The target is a TetR family transcriptional regulator C-terminal domain-containing protein from Bacillales.

Target sequence: MLSSQKTSLFRKRMLQILTSTIQKKLDMQGINQGMDKELITQYTASAFVGIVEWWILNNMLHSPQLMAEQAWKLFERNNICC

Starting nanobody, numbered sequentially along the chain: QVQLVESGGGSAQPGGSLRLSCAVSGSSIVVLYMGWFRQAPGKQRELVARIIIPAGLTNYADSVKGRFTISRDNGWNTVYLQSNSLKPEDSAVYYCNVFIYDRDDEDDYEYWGQGTQVTVSS

Predicted complex (target, then binder):
């Protein structure tokens, strides 16, 4: 929800793109070994969409550069790269 | 008002390179993702490359992986497609595709460019 009236496309489109991208880039070795790939994908995609939505709704108080850097580090923690 | 400007198309020899650019402008917009689709005569439009702007996460069609690189500028409003090792099968109209959130409207929007021709001689 970015606005209660018109935000359904944001989540749907972002989740669709993120889940497909993450599935291609997710490394199931290391910290993800033994985990369910689909669960990690849905967790990571949903968390990212929530973070972006929160950031926009809070007037983008963190700089775009900080957001990009931190989001990348969160993906790296889940062995999602490149 | 949102504006989208494409540039960088044209002709190349096999093995050559082209750099496409796509710039979006507008007051109070947040660009969420940008990329390119392409369509050759008689074929369906296909994704070439996309970048999810806040995270920098990229996705490529298998046919271009390792040859094409999508990148964004520091301002988050312009992306580039560096297209190396071009092949005749890369010939197509390339369409910039942009998804934004407009803070003034509190709504999201998708935009498509007019298309730019890329021709790689056979």
């Amino acid at each position: 929800m970015l606005s209660s009236q018109k935000t359904s496309l944001f989540r749907k489109r972002m989740l669709q793109i993120l889940t497909s991208t993450i599935q291609k880039k997710l490394d199931m070795q290391g910290i993800n070994q033994g985990m369910d790939k689909e669960l990690i994908t849905q967790y990571t995609a949903s968390a990212f969409v929530g973070i972006v939505e929160w950031w926009i709704l809070n007037n983008m108080l963190h700089s775009p550069q900080l957001m990009a850097e931190q989001a990348w580090k969160l993906f790296e923690r889940n062995n999602i790269c490149c | 008002q949102v504006q989208l400007v494409e540039s960088g198309g044209g002709s190349a020899q096999p093995g050559g390179s082209l750099r496409l650019s796509c710039a979006v402008s507008g007051s109070s917009i947040v660009v969420l993702y940008m990329g390119w689709f392409r369509q050759a005569p008689g074929k369906q439009r296909e994704l070439v490359a996309r970048i999810i702007i806040p995270a920098g996460l990229t996705n490529y069609a298998d046919s271009v992986k390792g040859r094409f690189t999508i990148s964004r500028d520091n301002g988050w409003n312009t992306v580039y497609l560096q297209s190396n090792s071009l092949k005749p099968e890369d010939s197509a109209v390339y369409y910039c595709n942009v998804f934004i959130y407009d803070r003034d409207d509190e709504d999201d929007y998708e935009y498509w460019g007019q298309g730019t021709q890329v021709t790689v001689s056979s």

All structures and binding outcomes here are computational predictions; none comes from a measurement.

## Trial 1

Leu57Trp in the nanobody's CDR2, together with Glu110Tyr in CDR3, is predicted to diminish binding greatly. In the parent, the best design so far, Leu57 rests against target Thr21, Lys25 and Phe75, while Glu110 forms a salt bridge with target Arg13. Tryptophan may be too bulky, and tyrosine cannot supply the negative charge. The variant has no reliable modelled pose, so neither explanation can be checked, and the parent stays.

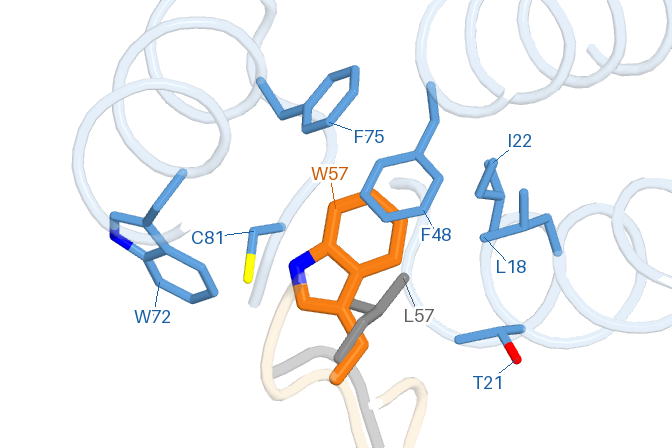
Leu57Trp near target Thr21, Phe48, Trp72 and Phe75, with the old side chain in gray, the new one in orange and target residues in blue. Only one of the repeated predictions is pictured each time, with dashes for its possible hydrogen bonds; a bond that most other predictions lack is treated as absent in the text.

## Trial 2

The CDR3 substitutions Phe99Asp and Asp108Ser are expected to reduce affinity. The parent's Phe99 lies against target Phe10, Arg13 and Met14, and its Asp108 hydrogen-bonds to the backbone of target Phe10. Replacing an aromatic ring with a small charged group plausibly sacrifices hydrophobic burial, though the variant's placement is too uncertain to show this. Neither substitution is kept.

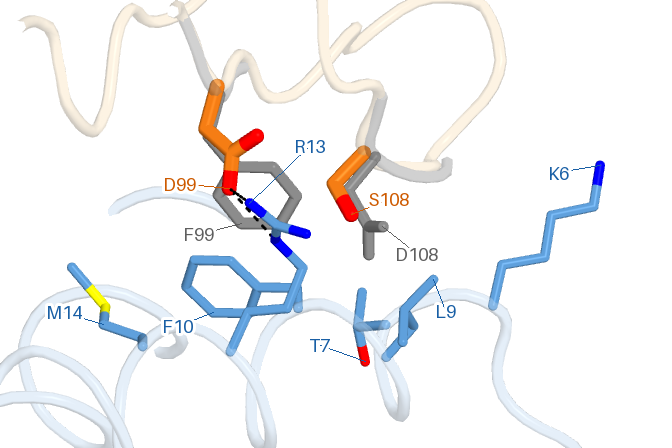
Phe99Asp and Asp108Ser beside target Leu9, Phe10, Arg13 and Met14.

## Trial 3

Also in CDR3, Asp107Glu with Asp108Ile is predicted to be damaging. Asp107 pairs with target Lys6 in the parent, and glutamate keeps that charge on a longer arm. Isoleucine removes the carboxylate at 108 and adds branched bulk beside target Leu9 and Phe10. Without a trustworthy pose the cause remains open, and the parent stands.

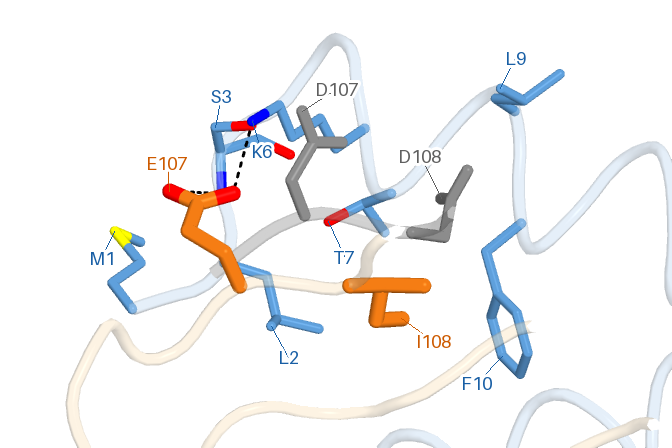
Asp107Glu and Asp108Ile near target Lys6, Leu9 and Phe10.

## Trial 4

Pro54Ala in CDR2 and Asp108Glu in CDR3 are predicted to be tolerated, with essentially no change in binding. Ala54 still touches target Phe48 but no longer reaches Val52. Glu108 stays against target Phe10, while its hydrogen bond moves to the backbone of target Met1. The original contacts at these positions seem open to some rearrangement, but with no gain the parent is retained.

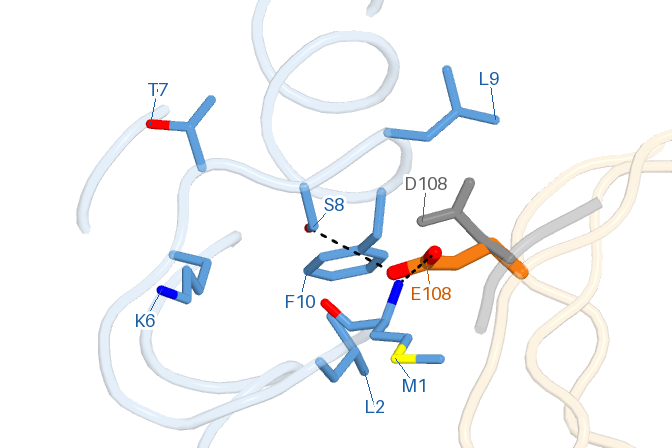
Asp108Glu with target Met1, Leu9 and Phe10.

## Trial 5

Pro54Phe with Asp108Ala, at the same two positions, is predicted to boost binding. Proline touches target Phe48 and Val52, whereas the phenyl ring also reaches Trp55 and Met67, covering more of a hydrophobic surface formed by the target's helices. Ala108 gives up the hydrogen bond but stays against target Phe10. The added burial at 54 is an attractive explanation, although the two effects cannot be separated. Both substitutions enter the new parent.

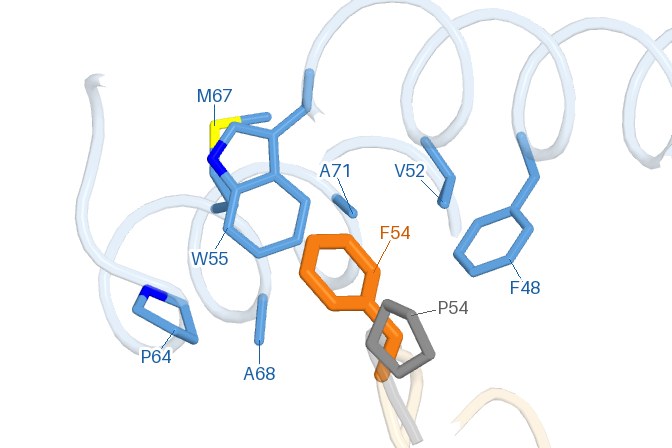
Pro54Phe among target Phe48, Val52, Trp55 and Met67.

## Trial 6

Combining Leu57Val in CDR2 with Tyr101Ser and Asp107Glu in CDR3 is expected to reduce affinity sharply. In this parent, Leu57 meets target Trp72 and Phe75, Tyr101 meets target Ile56, and Asp107 has no stable partner. Valine and serine both shorten side chains that lean on hydrophobic residues, which may weaken packing. No dependable pose is available to confirm this, and all three are dropped.

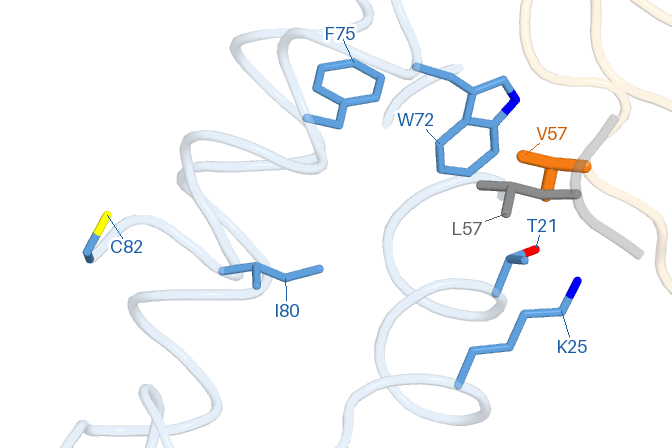
Leu57Val near target Thr21, Lys25, Trp72 and Phe75.

## Trial 7

Leu57Ile in CDR2 plus Tyr101Arg in CDR3 is predicted to diminish binding. Ile57 keeps target Trp72 and picks up Thr21 and Lys25, but leaves Phe75. Arg101 keeps target Ile56, adds Phe10 and forms a salt bridge with Glu53. These apparent gains do not explain the result. Leucine's shape or tyrosine's ring may matter more than a new ion pair, and the parent keeps both.

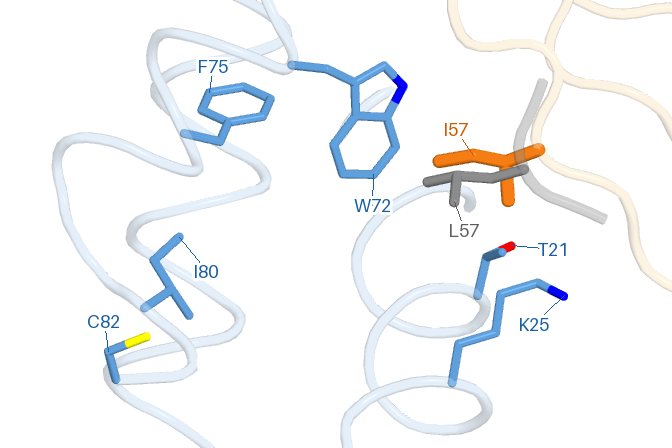
Leu57Ile with target Thr21, Lys25, Trp72 and Phe75.

## Trial 8

The CDR2 pair Ile53Met and Ala55Pro is expected to enhance affinity. Position 53 has no lasting target contact before or after, and Pro55 touches target Phe48 and Phe75 just as alanine does. The neighbouring binder Phe54, however, exchanges target Trp55 for Ile51 and Ala71. Proline restricts the backbone and may help seat that ring, though a contribution from Met53 cannot be excluded. This variant becomes the parent.

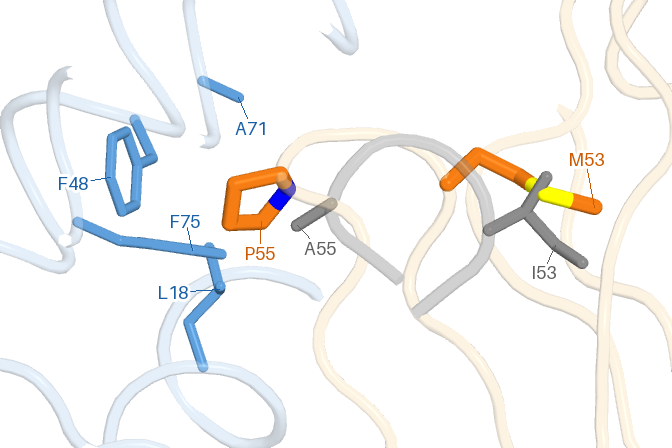
Ile53Met and Ala55Pro near target Phe48, Ala71 and Phe75.

## Trial 9

Three adjacent CDR2 substitutions, Gly56Asp, Leu57Asp and Thr58Leu, are together predicted to be damaging. Asp56 only grazes target Trp72. Asp57 forms a salt bridge with target Lys25 but gives up leucine's packing against Thr21, Lys25 and Phe75. Position 58 loses the hydrogen bond from its backbone to target Lys25. The ion pair apparently fails to repay these losses, and the parent is unchanged.

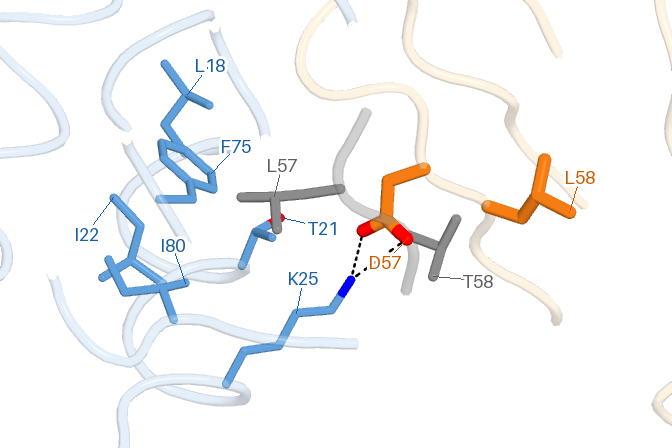
Leu57Asp and Thr58Leu near target Thr21, Lys25 and Phe75.

## Trial 10

A large loss of affinity is expected from Leu32Asp and Tyr33Pro in CDR1 combined with Tyr101Phe in CDR3. Asp32 keeps target Met14 but loses Phe10. Tyr33 hydrogen-bonds to target Arg13 and lies against Arg13, Met14 and Ile17, whereas proline retains only Ile17. Phe101 actually extends its contacts from target Ile56 to Leu2 and Phe10. The weakened CDR1 packing is therefore the likelier cause, and none of the three is carried forward.

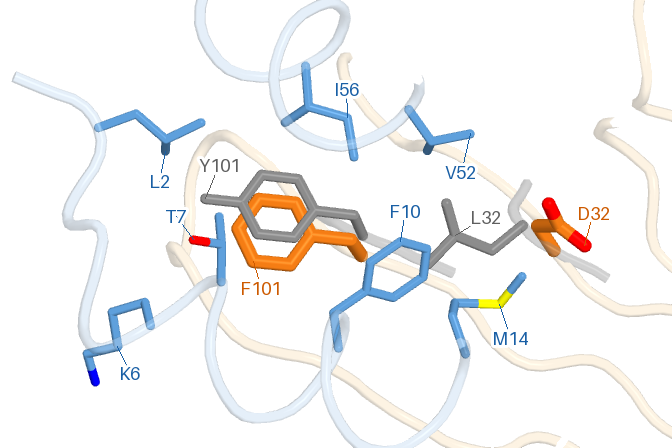
Leu32Asp and Tyr101Phe with target Leu2, Phe10, Met14 and Ile56.

## Trial 11

Arg50Lys and Asn59Tyr in CDR2, with Ala108Leu in CDR3, are predicted to diminish binding severely. Lys50 trades contact with target Ile17 for a hydrogen bond to Thr21. Tyr59 touches target Lys24 but loses asparagine's hydrogen bond to it. Leu108 reaches beyond target Phe10 to Arg13, while binder Tyr33 loses its hydrogen bond to that arginine and its contact with target Met14. The larger residue at 108 may disturb this arrangement, but it is not tested alone. The parent remains.

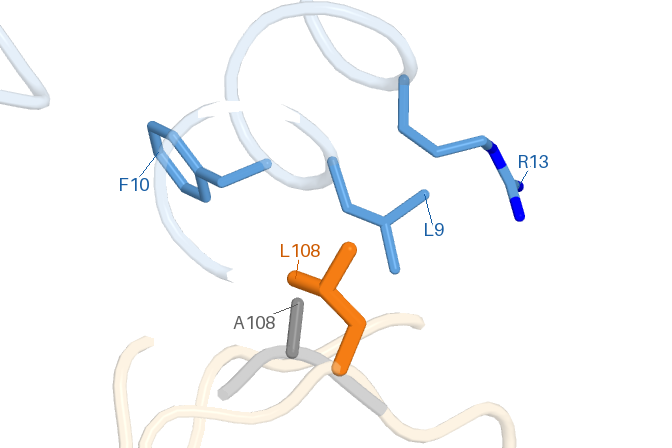
Ala108Leu beside target Leu9, Phe10 and Arg13.

## Trial 12

In CDR3, Phe99Glu with Arg103Gly is predicted to be highly damaging. The parent's Phe99 spans target Leu9, Phe10, Arg13 and Met14. Glutamate forms a salt bridge with that arginine but abandons the hydrophobic residues around it. Gly103 loses arginine's hydrogen bond to target Asn59 and its packing against Asn59 and Met60. As in trial 9, a new salt bridge seems a poor exchange for nonpolar contact, and both substitutions are discarded.

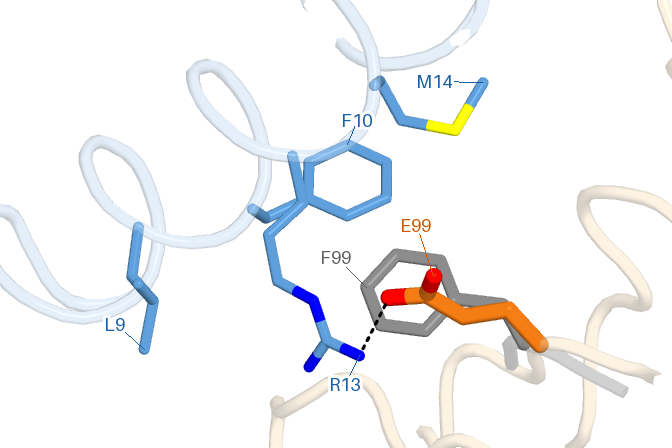
Phe99Glu with target Leu9, Phe10, Arg13 and Met14.

## Trial 13

Val31Pro in CDR1, Thr58Lys in CDR2 and Arg103Met in CDR3 are jointly predicted to be advantageous. Position 31 remains without a steady contact, and Lys58 preserves the hydrogen bond from its backbone to target Lys25. Met103 leaves target Asn59 and Met60 for Ile56, a natural partner for a nonpolar chain. Binder Ile52 also gains target Thr21, and binder Tyr101 gains target Phe10. The benefit may come from this broader packing, but cannot be assigned to one substitution. All three pass into the parent.

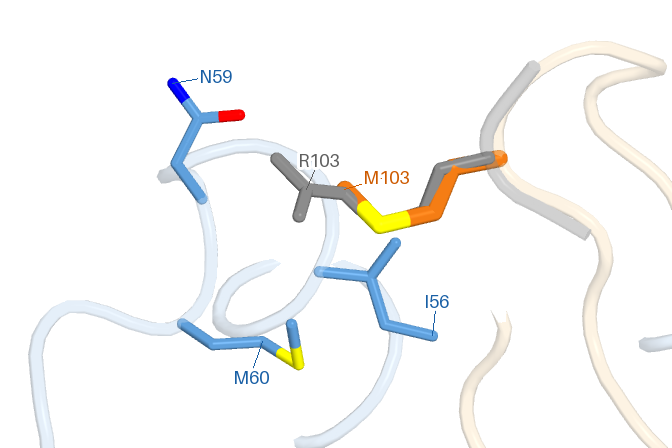
Arg103Met near target Ile56, Asn59 and Met60.

## Trial 14

Leu32Thr in CDR1 with Pro55Leu in CDR2 is expected to reduce affinity substantially. Thr32 still touches target Phe10 and Met14, while Leu55 keeps target Phe48 and Phe75 and adds Ala71. Elsewhere, binder framework residue Trp76 loses target Met67, but the contacts hardly explain so large a drop. Threonine's polarity or the loss of proline's rigidity could be responsible. The parent is kept.

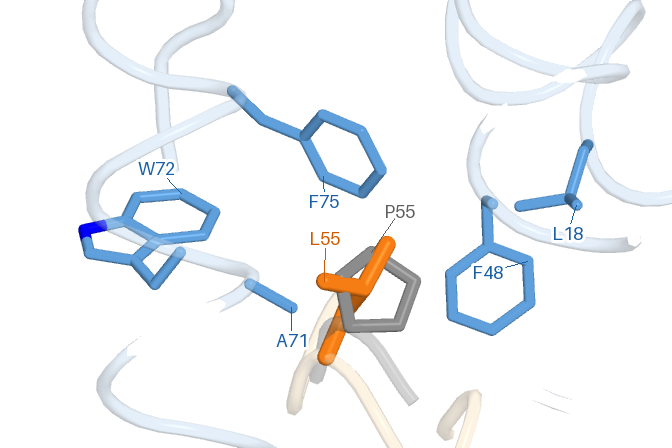
Pro55Leu among target Phe48, Ala71 and Phe75.

## Trial 15

Pairing Leu32Phe in CDR1 with Lys58Arg in CDR2 is predicted to diminish binding markedly. Arg58 retains both the positive charge and the backbone hydrogen bond to target Lys25. Phe32 keeps target Met14 but shifts from Phe10 to Leu18. Meanwhile binder Tyr33 and Phe99 both lose target Met14, and Phe99 also loses target Leu9. This suggests that the larger ring displaces its neighbours, and the pair is set aside.

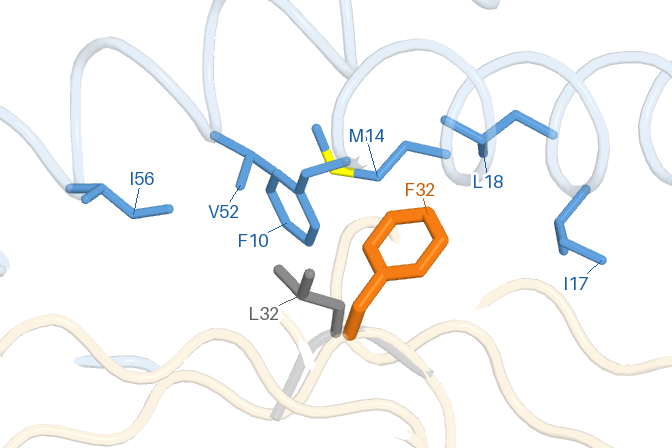
Leu32Phe with target Phe10, Met14 and Leu18.

## Trial 16

Gly56Asp in CDR2 and Phe99Leu in CDR3 are predicted to be very damaging. Gly56 brushes target Phe75, and aspartate only skims Trp72, bringing a charge close to an aromatic surface. Leu99 holds target Arg13 and Met14 but loses Leu9 and Phe10. Hydrophobicity alone may be insufficient at 99 without the ring's reach, although Asp56 could share the cost. Neither is adopted.

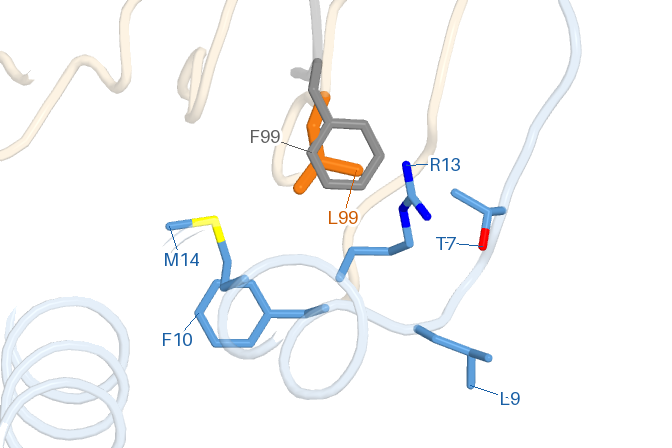
Phe99Leu beside target Leu9, Phe10, Arg13 and Met14.

## Trial 17

Affinity is expected to fall steeply with Leu57Phe in CDR2 and Phe99Ala in CDR3. Leu57 touches target Thr21 and Phe75, whereas Phe57 leaves Phe75 and spreads across Leu18, Thr21, Ile22, Lys25, Phe48, Trp72 and Cys82. Ala99 loses nearly all of phenylalanine's contacts, barely reaching target Arg13. Extensive packing in CDR2 apparently cannot compensate for the gap in CDR3, and the value of Phe57 alone is unknown. The parent stays.

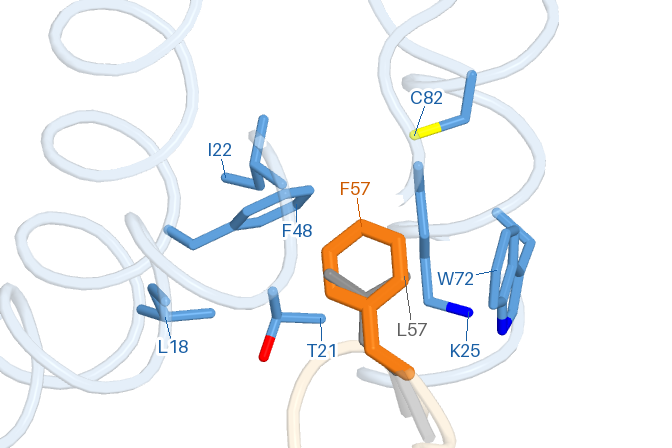
Leu57Phe among target Leu18, Thr21, Ile22, Phe48 and Trp72.

## Trial 18

Gly56Arg in CDR2, with Ala108Asp restoring the starting residue in CDR3, is predicted to diminish binding greatly. Arg56 moves from glycine's slight contact with target Phe75 to lie against Trp72, while binder Phe54 loses target Ile51. Asp108 only grazes target Leu9 and Phe10, without regaining its original hydrogen bond. A side chain at 56 may shift the loop, or the charge at 108 may now be poorly placed. Both are left behind.

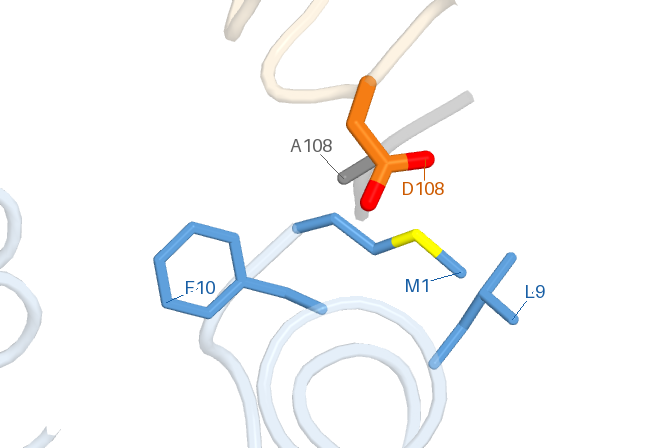
Ala108Asp near target Met1, Leu9 and Phe10.

## Trial 19

Leu32Ile in CDR1 together with Leu57Arg in CDR2 is expected to reduce affinity strongly. Ile32 preserves leucine's contacts with target Phe10 and Met14. Arg57 loses target Thr21 and Phe75 and places a positive charge near target Lys25. Binder Arg50 and Ile52 also lose target Ile17, and Ile52 loses target Leu18. Repulsion and lost CDR2 packing are the likeliest causes, and the parent is retained.

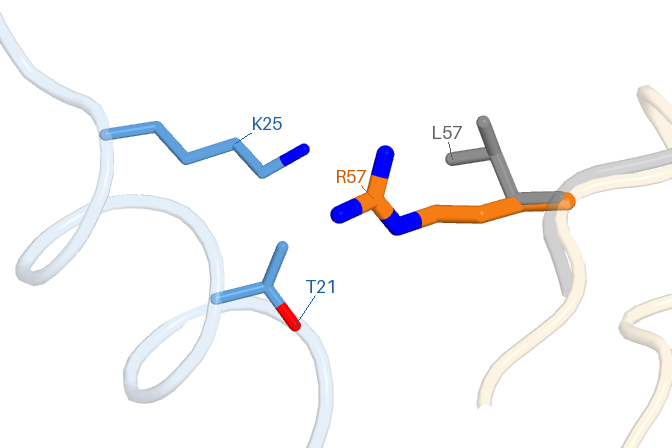
Leu57Arg near target Thr21 and Lys25, with the old binder superimposed on the new pose.

## What the predictions favor

The best design overall comes from trial 13 and carries Val31Pro, Ile53Met, Pro54Phe, Ala55Pro, Thr58Lys, Arg103Met and Asp108Ala. It is predicted to bind far better than the starting nanobody, with moderate confidence in the modelled interface.

Final sequence: QVQLVESGGGSAQPGGSLRLSCAVSGSSIVPLYMGWFRQAPGKQRELVARIIMFPGLKNYADSVKGRFTISRDNGWNTVYLQSNSLKPEDSAVYYCNVFIYDMDDEDAYEYWGQGTQVTVSS

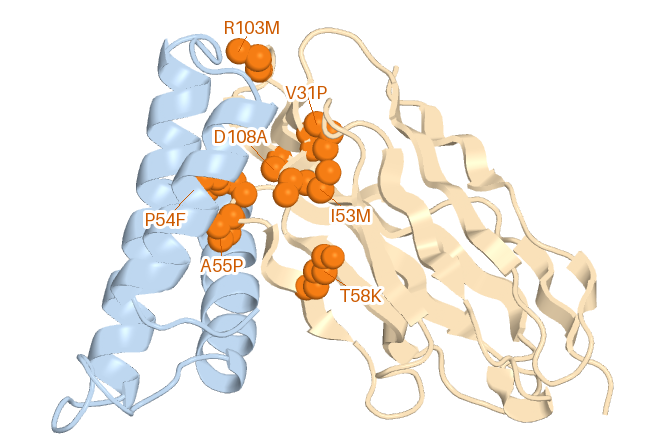
The whole final complex, with the target in pale blue, the binder in pale orange and side chains that differ from the start as orange spheres.

The predictions favor close nonpolar packing on two neighbouring parts of the target. On one, binder Phe54 supplies an aromatic ring for target Phe48, Ile51, Val52, Met67 and Ala71, with framework Trp76 alongside. Around it, the preferred CDR2 has an aliphatic Ile52 against target Ile17 and Leu18, a rigid Pro55, glycine at 56, and Leu57 against target Thr21 and Phe75.

On the other, target Leu9, Phe10, Arg13 and Met14 are best covered by an aromatic Phe99, supported by Leu32, Tyr33 and a small Ala108. Binder Val30, Tyr101 and Met103 add nonpolar contact with target Ile56. Polar interactions complete the fit: binder Tyr33 and Glu110 engage target Arg13, binder Asp107 hydrogen-bonds to the target backbone at Leu9 and Phe10, and the backbone of binder Lys58 bonds to target Lys25.

Because substitutions are tested in groups, these preferences are inferences. The predictions argue against shrinking or charging binder position 99, replacing the leucines at 32 and 57, and putting a charged side chain at 56. They particularly discourage a positive charge at 57 beside target Lys25, and giving up hydrophobic packing to gain a salt bridge.